The starting design is an antibody Fv set against methylmalonyl-CoA epimerase from Eubacteriales, with both of its chains touching the enzyme. All structures and binding outcomes here are computer predictions, not measurements.

Target sequence: MKVKKLDHIGIITTALEEVLPVYTELLGLECHGEEILPGGEAKTVFIPCGDVELELLAATSPDSQTAQYFKAKGPGIDHFALEVDDINEAVEYLKSKGVKMVDQVPRPGAGGSMIAFISPEDAGGISLELCEKPKQ

Starting design: VH: QVQLVQSGAEVKKPGSSVKVSCKASGYTSTDYFFHWVRQAPGQGLEWIGWIYLKTGKTEYNEKFKGKATITADESTNTAYMELSSLRSEDTAVYYCARQDLSDYPFYWGQGTLVTVSS VL: DIQMTQSPSTLSASVGDRVTITCRSSQSILRPIAGGRFEWYQQKPGKAPKLLIYKISKLQSGVPARFSGSGSGTEFTLTISSLQPDDFATYYCFQFYVTPYTFGQGTKVEVK

Predicted starting complex, target first:
Amino acid sequence: MKVKKLDHIGIITTALEEVLPVYTELLGLECHGEEILPGGEAKTVFIPCGDVELELLAATSPDSQTAQYFKAKGPGIDHFALEVDDINEAVEYLKSKGVKMVDQVPRPGAGGSMIAFISPEDAGGISLELCEKPKQ
Amino acid sequence: QVQLVQSGAEVKKPGSSVKVSCKASGYTSTDYFFHWVRQAPGQGLEWIGWIYLKTGKTEYNEKFKGKATITADESTNTAYMELSSLRSEDTAVYYCARQDLSDYPFYWGQGTLVTVSS
Amino acid sequence: DIQMTQSPSTLSASVGDRVTITCRSSQSILRPIAGGRFEWYQQKPGKAPKLLIYKISKLQSGVPARFSGSGSGTEFTLTISSLQPDDFATYYCFQFYVTPYTFGQGTKVEVK
Repeated sequence: MKVKKLDHIGIITTALEEVLPVYTELLGLECHGEEILPGGEAKTVFIPCGDVELELLAATSPDSQTAQYFKAKGPGIDHFALEVDDINEAVEYLKSKGVKMVDQVPRPGAGGSMIAFISPEDAGGISLELCEKPKQ
Repeated sequence: QVQLVQSGAEVKKPGSSVKVSCKASGYTSTDYFFHWVRQAPGQGLEWIGWIYLKTGKTEYNEKFKGKATITADESTNTAYMELSSLRSEDTAVYYCARQDLSDYPFYWGQGTLVTVSS
Repeated sequence: DIQMTQSPSTLSASVGDRVTITCRSSQSILRPIAGGRFEWYQQKPGKAPKLLIYKISKLQSGVPARFSGSGSGTEFTLTISSLQPDDFATYYCFQFYVTPYTFGQGTKVEVK
């Protein structure tokens, strides 16, 4: 298992259209792609910032579990994502070391990636995502 | 339409073993988990473990390690659970349930009663 | 390990009553981004558990609209807005956020 880099930072927003101009108009960053995440309950806007992306998240419906989660946690940094070379190997390795995973096997994420979350209880209270980018 | 059919009731003597089966039909993907759940007479539900059909990987509730062994046959979409060294306290209904990666909910089998008596 | 504690353990009610069952987890079971891994089940004697509510608040197909679920963090509620004769049963909450996966101890709803 090998961590390649910090891939993105997931950020919960409550009013994406009000916050986005701060990044694009005031800070001059470029907005790349809006995507509805697998499961349909969240949308994201990616803002490249050097080799890392800022992932601005908003719920697609006020009545979903995702909306309730966003409301309970509030706006701000939600998670860090670390790119790994082989996500299946990484998940099995962490499990073999007694690390509790939220995802028992990798699942689809944004941009065709495969992802898996480590339980915050085993990551110092931090929501950590592992991701593997598509090769093609 | 997903259906889970479990093997029939078993009566066993203490010290023996039993193997319960659970066959899923109406689905062609192997990207799912089989779970086993125990319910002793008059008691609540206890999760035993899962097997991921695609890879055969398992995880067990620590309480049932050494008691239960979960296996699967991917070609027949069938999961098995073997209970070893049976005791009277192993008398229970044993349920299987299927959990898809992309879809909710869990789909439950009808249950298999295992009775352990001398 | 995550403990799921239901209250009350037994509830006597009449047809037409509003029934509320709570389930508390020993730690937060909200997960980043993807749905809640928390469900409510109904079970009648001799039958397999029947799913009522998934993802904390979503009503399973074929379940009457009088059932609803809510909650966040560590506290979850199942509500039956107007109890019907078919609703006398035992109810379980279930988390599959992290292993070992755990059920609440159950709440028996019985005729007053």

Binder residues carry H: (heavy) or L: (light) and are numbered sequentially along each chain; unprefixed residues are the target's. CDR-L1 reaches a largely hydrophobic patch around L57, F70 and F117, while heavy-chain aromatics rest on the Q104–V105 loop. This design is the first running best.

## Trial 1

L:R31 in CDR-L1 touches V102 and R107 and pairs with D103; L:T99 in CDR-L3 makes a backbone hydrogen bond to K100. Could L:R31L with L:T99W give a tighter hold?

No, the predicted hold is far looser. The model cannot place this variant reliably, leaving it unclear whether lost polarity or added bulk is responsible.

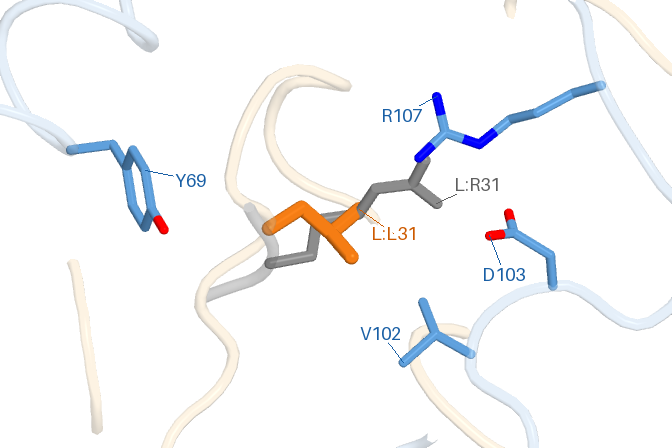
L:R31L near V102, D103 and R107, with the old side chain gray, the new one orange and target residues blue. In every panel, a dashed line is a polar contact in that particular model; the discussion ignores those that don't recur across predictions.

## Trial 2

L:R37 in CDR-L1 hydrogen-bonds to the V102 backbone and forms a salt bridge with D103; L:S57 in CDR-L2 only grazes D63 and Q68. Do L:R37Y and L:S57G tighten or loosen the modelled complex?

They loosen it. Tyrosine lies against V102 and hydrogen-bonds to D103, perhaps a poor substitute for a charge pair, though the glycine may also contribute.

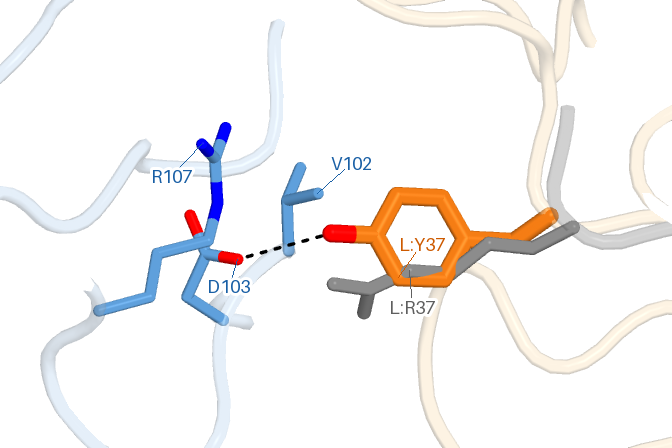
L:R37Y beside V102, D103 and R107.

## Trial 3

L:L30 in CDR-L1 rests on Y69, and L:T99 bonds to K100 through the backbone. What happens to binding with L:L30H and L:T99D?

It likely goes down. Histidine still meets Y69 and aspartate adds a salt bridge with K100, but L:P32 leaves F117. The new charge pair may not repay the disturbed packing.

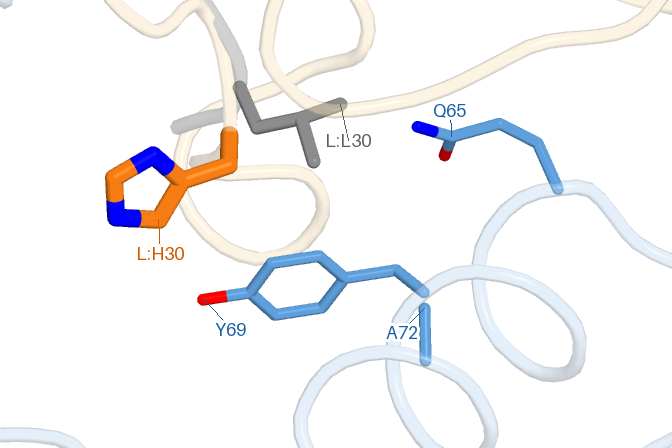
L:L30H with Q65, Y69 and A72.

## Trial 4

L:R31 pairs with D103, and its neighbour L:P32 sits against F117. Would L:R31K with L:P32T strengthen the grip?

No, the predicted grip weakens greatly, and no dependable pose emerges. Keeping the positive charge is not enough to sustain this pair of replacements, and their effects cannot be separated.

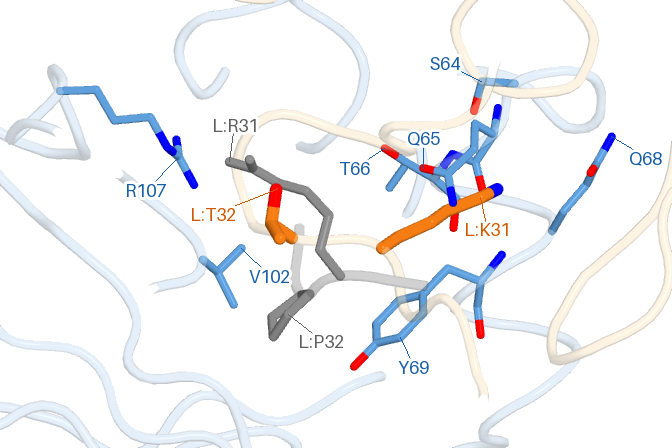
L:R31K and L:P32T, overlaid on the earlier design's pose, near Y69, V102 and R107.

## Trial 5

H:F33 in CDR-H1 touches Q104 and V105, H:Y52 in CDR-H2 touches V105, and L:I56 in CDR-L2 meets Q65. How do H:F33M, H:Y52G and L:I56L together fare against the running best?

They are predicted to fare far worse, with the binder's position uncertain. Removing both rings plausibly strips support from the target loop.

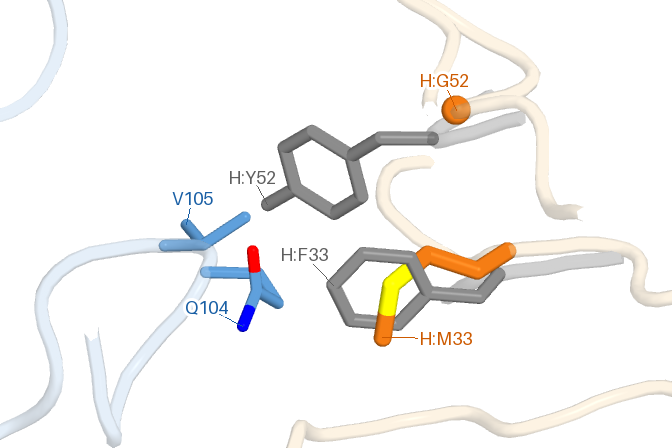
H:F33M and H:Y52G beside Q104 and V105.

## Trial 6

H:P105 in CDR-H3 has no lasting target contact. L:R31 pairs with D103 but lies near the like-charged R107. Could H:P105K with L:R31H give a tighter hold?

Yes, the predicted hold is tighter, and both replacements enter the running best. Histidine nestles against F117 and P120 and hydrogen-bonds to S127, while the lysine makes no steady contact. L:P32 shifts from F117 to F70, L:I33 reaches F117, and H:E59 pairs with K95. Better fit and less repulsion from R107 may explain the gain, although neither replacement is tested alone.

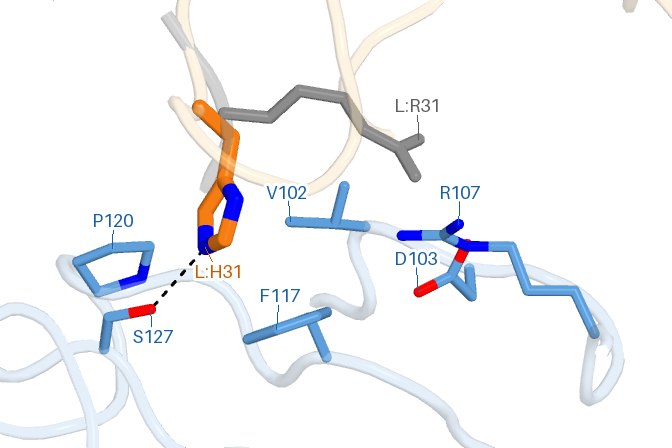
L:R31H among D103, R107, F117, P120 and S127.

## Trial 7

L:I33 in CDR-L1 contacts L57, H79 and F117. In CDR-L2, L:I56 touches Q65 and Y69, and L:K58 pairs with E41. Do L:I33T, L:I56Q and L:K58N tighten or loosen the modelled complex?

They tighten it, and all are carried forward. Threonine hydrogen-bonds to R107, while the new CDR-L2 residues make little or no contact. L:H31 gains V102 but loses its S127 bond, and L:P32 trades F70 for D78. CDR-L1 may be settling more favorably, though the credit belongs to the set.

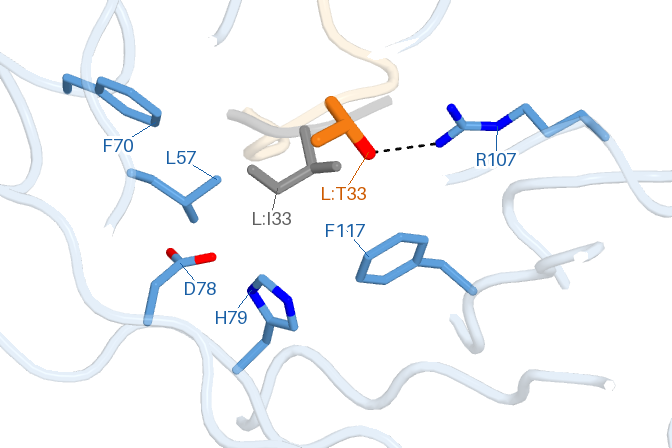
L:I33T with L57, H79, R107 and F117.

## Trial 8

H:Y52 lays its ring against V105. What happens to binding with H:Y52G alone?

It likely drops sharply. Glycine has no side chain to cover the valine, and the contact disappears. This lost hydrophobic packing could also account for much of trial 5's result.

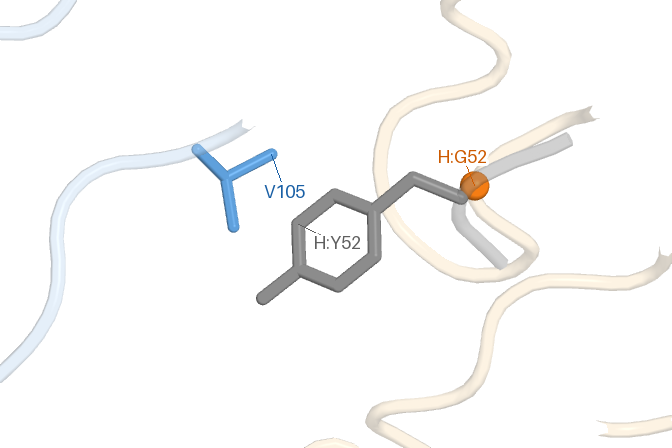
H:Y52G beside V105.

## Trial 9

H:W50 in CDR-H2 lies against Q104, while L:P100 in CDR-L3 just brushes K100. Would H:W50Q with L:P100E strengthen the grip?

No, the predicted grip weakens. Glutamine scarcely reaches Q104, and glutamate forms no salt bridge with K100. L:V98 gains V102, but L:D1 loses K100 and L:P32 loses D78. The missing broad tryptophan surface is one plausible cause.

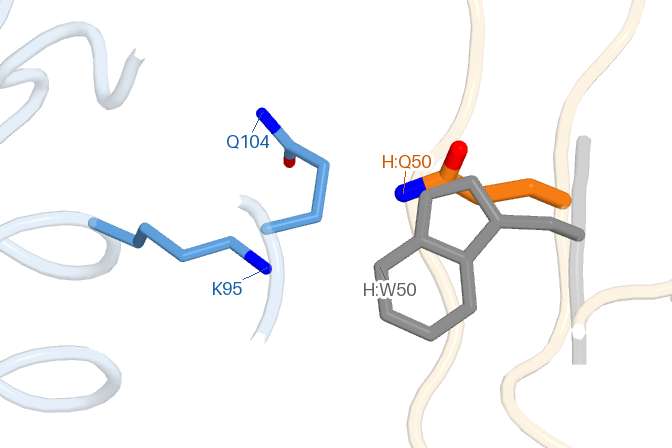
H:W50Q near K95 and Q104.

## Trial 10

L:A34 in CDR-L1 lightly touches V102 and R107, and L:Y97 in CDR-L3 rests on V102. How does L:A34W with L:Y97S compare with the running best?

It is predicted to fare much worse, and the model finds no convincing placement. Tryptophan may crowd the loop, serine may leave V102 uncovered, or both.

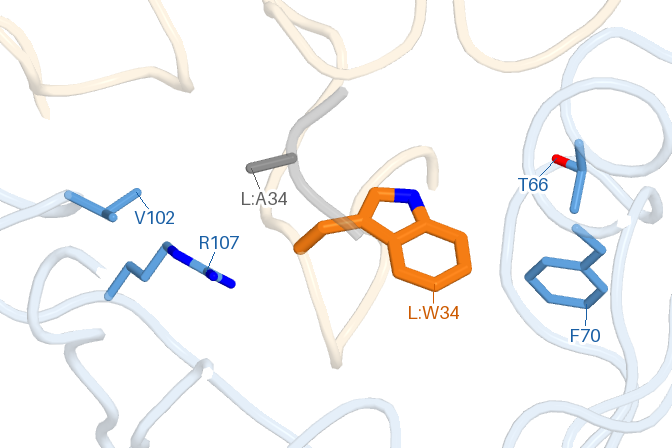
L:A34W near T66, F70, V102 and R107.

## Trial 11

H:L101 in CDR-H3 contacts V105. In CDR-L1, L:P32 meets Y69, D78 and S127, and L:G36 skims Q65. Could H:L101F, L:P32L and L:G36N give a tighter hold?

No, the predicted hold is looser. Phenylalanine adds R107 and P108, leucine touches Y69 and F70, and asparagine remains peripheral. L:T33 loses its bond to R107, so a shifted CDR-L1 may outweigh the added packing.

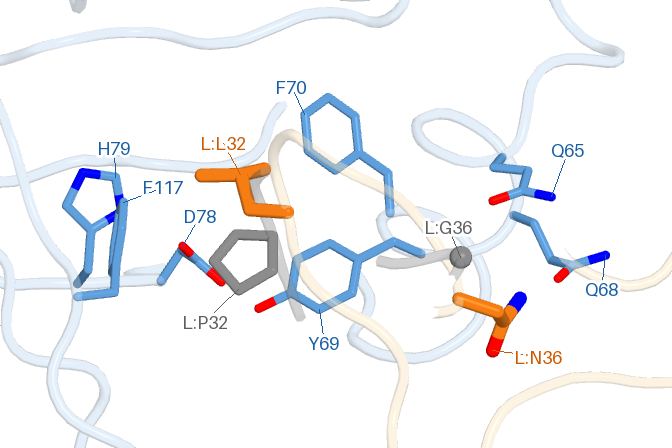
L:P32L and L:G36N near Q65, Q68, Y69 and F70.

## Trial 12

L:T33 hydrogen-bonds to R107, while L:A34 only grazes it and V102. Do L:T33H and L:A34D tighten or loosen the modelled complex?

Neither; it is about unchanged, and the running best stays. The new histidine leans on F117, aspartate pairs with R107, and L:H31 also bonds to R107, while L:P32 loses D78. The new polar links may simply offset those lost.

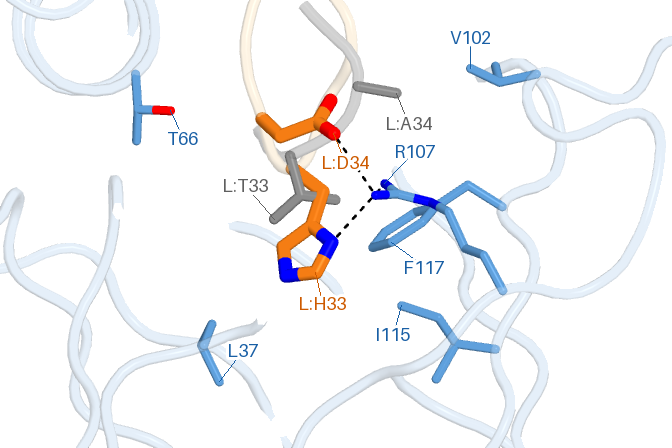
L:T33H and L:A34D with V102, R107 and F117.

## Trial 13

H:W50 covers Q104, L:T33 bonds to R107, and L:Y97 covers V102. What happens to binding with H:W50L, L:T33N and L:Y97M?

It likely falls steeply. Leucine hardly meets Q104, methionine keeps V102, and asparagine joins L:P32 against F117 without bonding to R107. Losing aromatic surface along with that bond may be the cost, but no single replacement can be blamed.

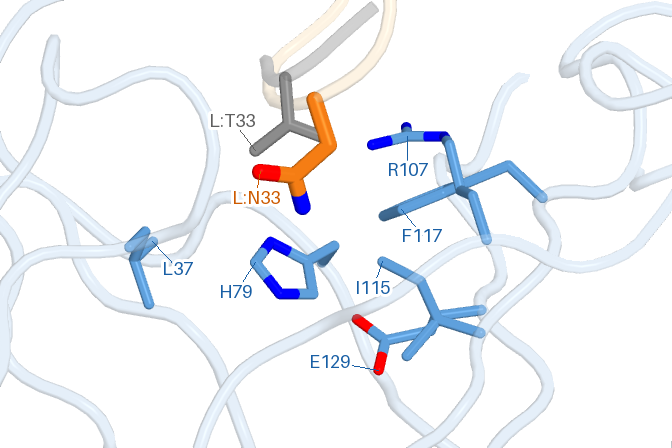
L:T33N near H79, R107 and F117.

## Trial 14

L:P32 sits against Y69, D78 and S127. Would L:P32F strengthen the grip?

Yes, predicted binding strengthens, and this variant becomes the running best. The ring lodges among L37, A42, L57, T66, Y69, F70 and H79, and L:H31 adds packing against P120. Phenylalanine probably fills this largely hydrophobic pocket more completely than proline does, or than leucine does in trial 11.

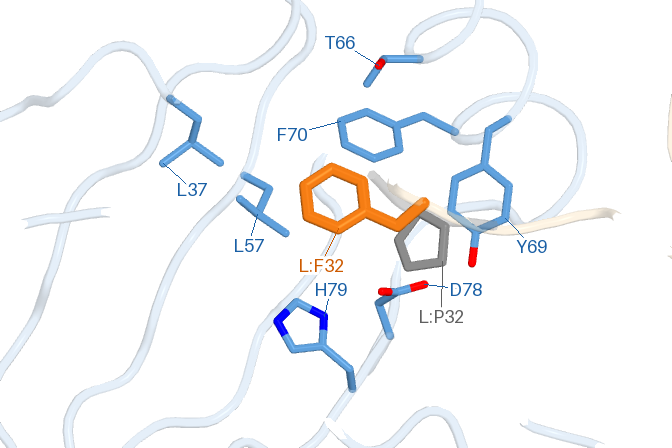
L:P32F among L37, L57, T66, Y69, F70 and H79.

## Trial 15

L:Q56 makes only glancing contact with Q65, as L:P100 does with K100. How does L:Q56Y with L:P100Y compare with the running best?

It is predicted to fare worse and is not kept. L:Y56 rests against Q65, while L:Y100 still makes little contact. These contacts do not explain the decline.

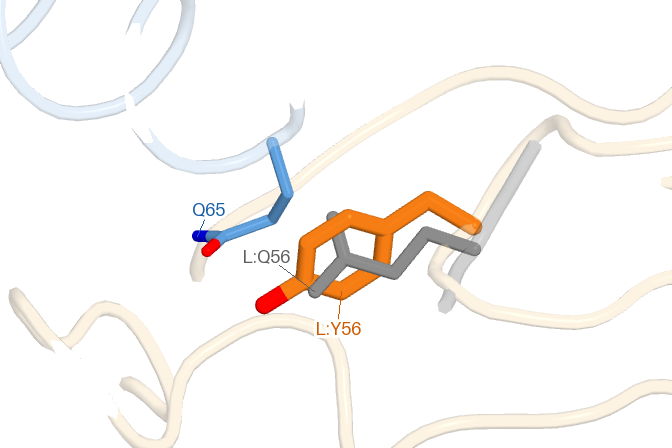
L:Q56Y beside Q65.

## What the predictions favor

The best design overall comes from trial 14 and carries H:P105K, L:R31H, L:P32F, L:I33T, L:I56Q and L:K58N. Its predicted binding is far better than the start's, and its interface is modelled with confidence.

Final design: VH: QVQLVQSGAEVKKPGSSVKVSCKASGYTSTDYFFHWVRQAPGQGLEWIGWIYLKTGKTEYNEKFKGKATITADESTNTAYMELSSLRSEDTAVYYCARQDLSDYKFYWGQGTLVTVSS VL: DIQMTQSPSTLSASVGDRVTITCRSSQSILHFTAGGRFEWYQQKPGKAPKLLIYKQSNLQSGVPARFSGSGSGTEFTLTISSLQPDDFATYYCFQFYVTPYTFGQGTKVEVK

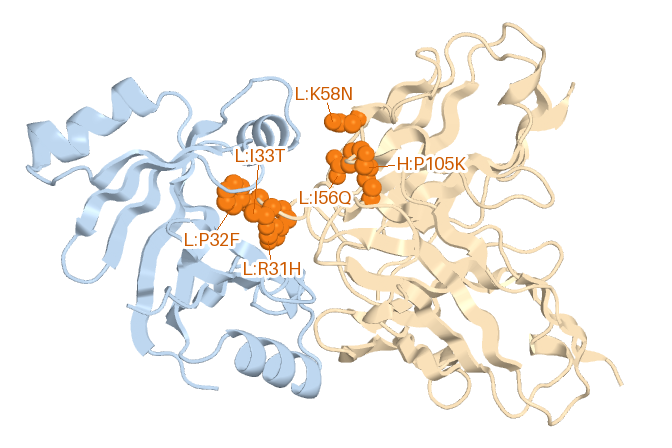
The whole final complex, with the target pale blue, the binder pale orange and side chains that differ from the start as orange spheres.

The clearest preferences, each supported by a single replacement, are for aromatic rings: L:F32 in the pocket lined by L57, Y69 and F70, and H:Y52 against V105. Grouped replacements suggest also keeping H:F33 and H:W50 on Q104, and L:Y97 on V102.

Around that packing, the predictions favor compact L:H31 against F117 and P120, positive L:R37 at D103, and a polar partner for R107. L:T33 supplies that partner, though L:H33 with L:D34 does about as well.

They argue against shrinking the aromatics along V102–V105, or assuming that bulk at marginal sites such as L:A34, L:Q56 and L:P100 will help. An extra contact or salt bridge seems worthwhile only when the rest of the interface stays well seated.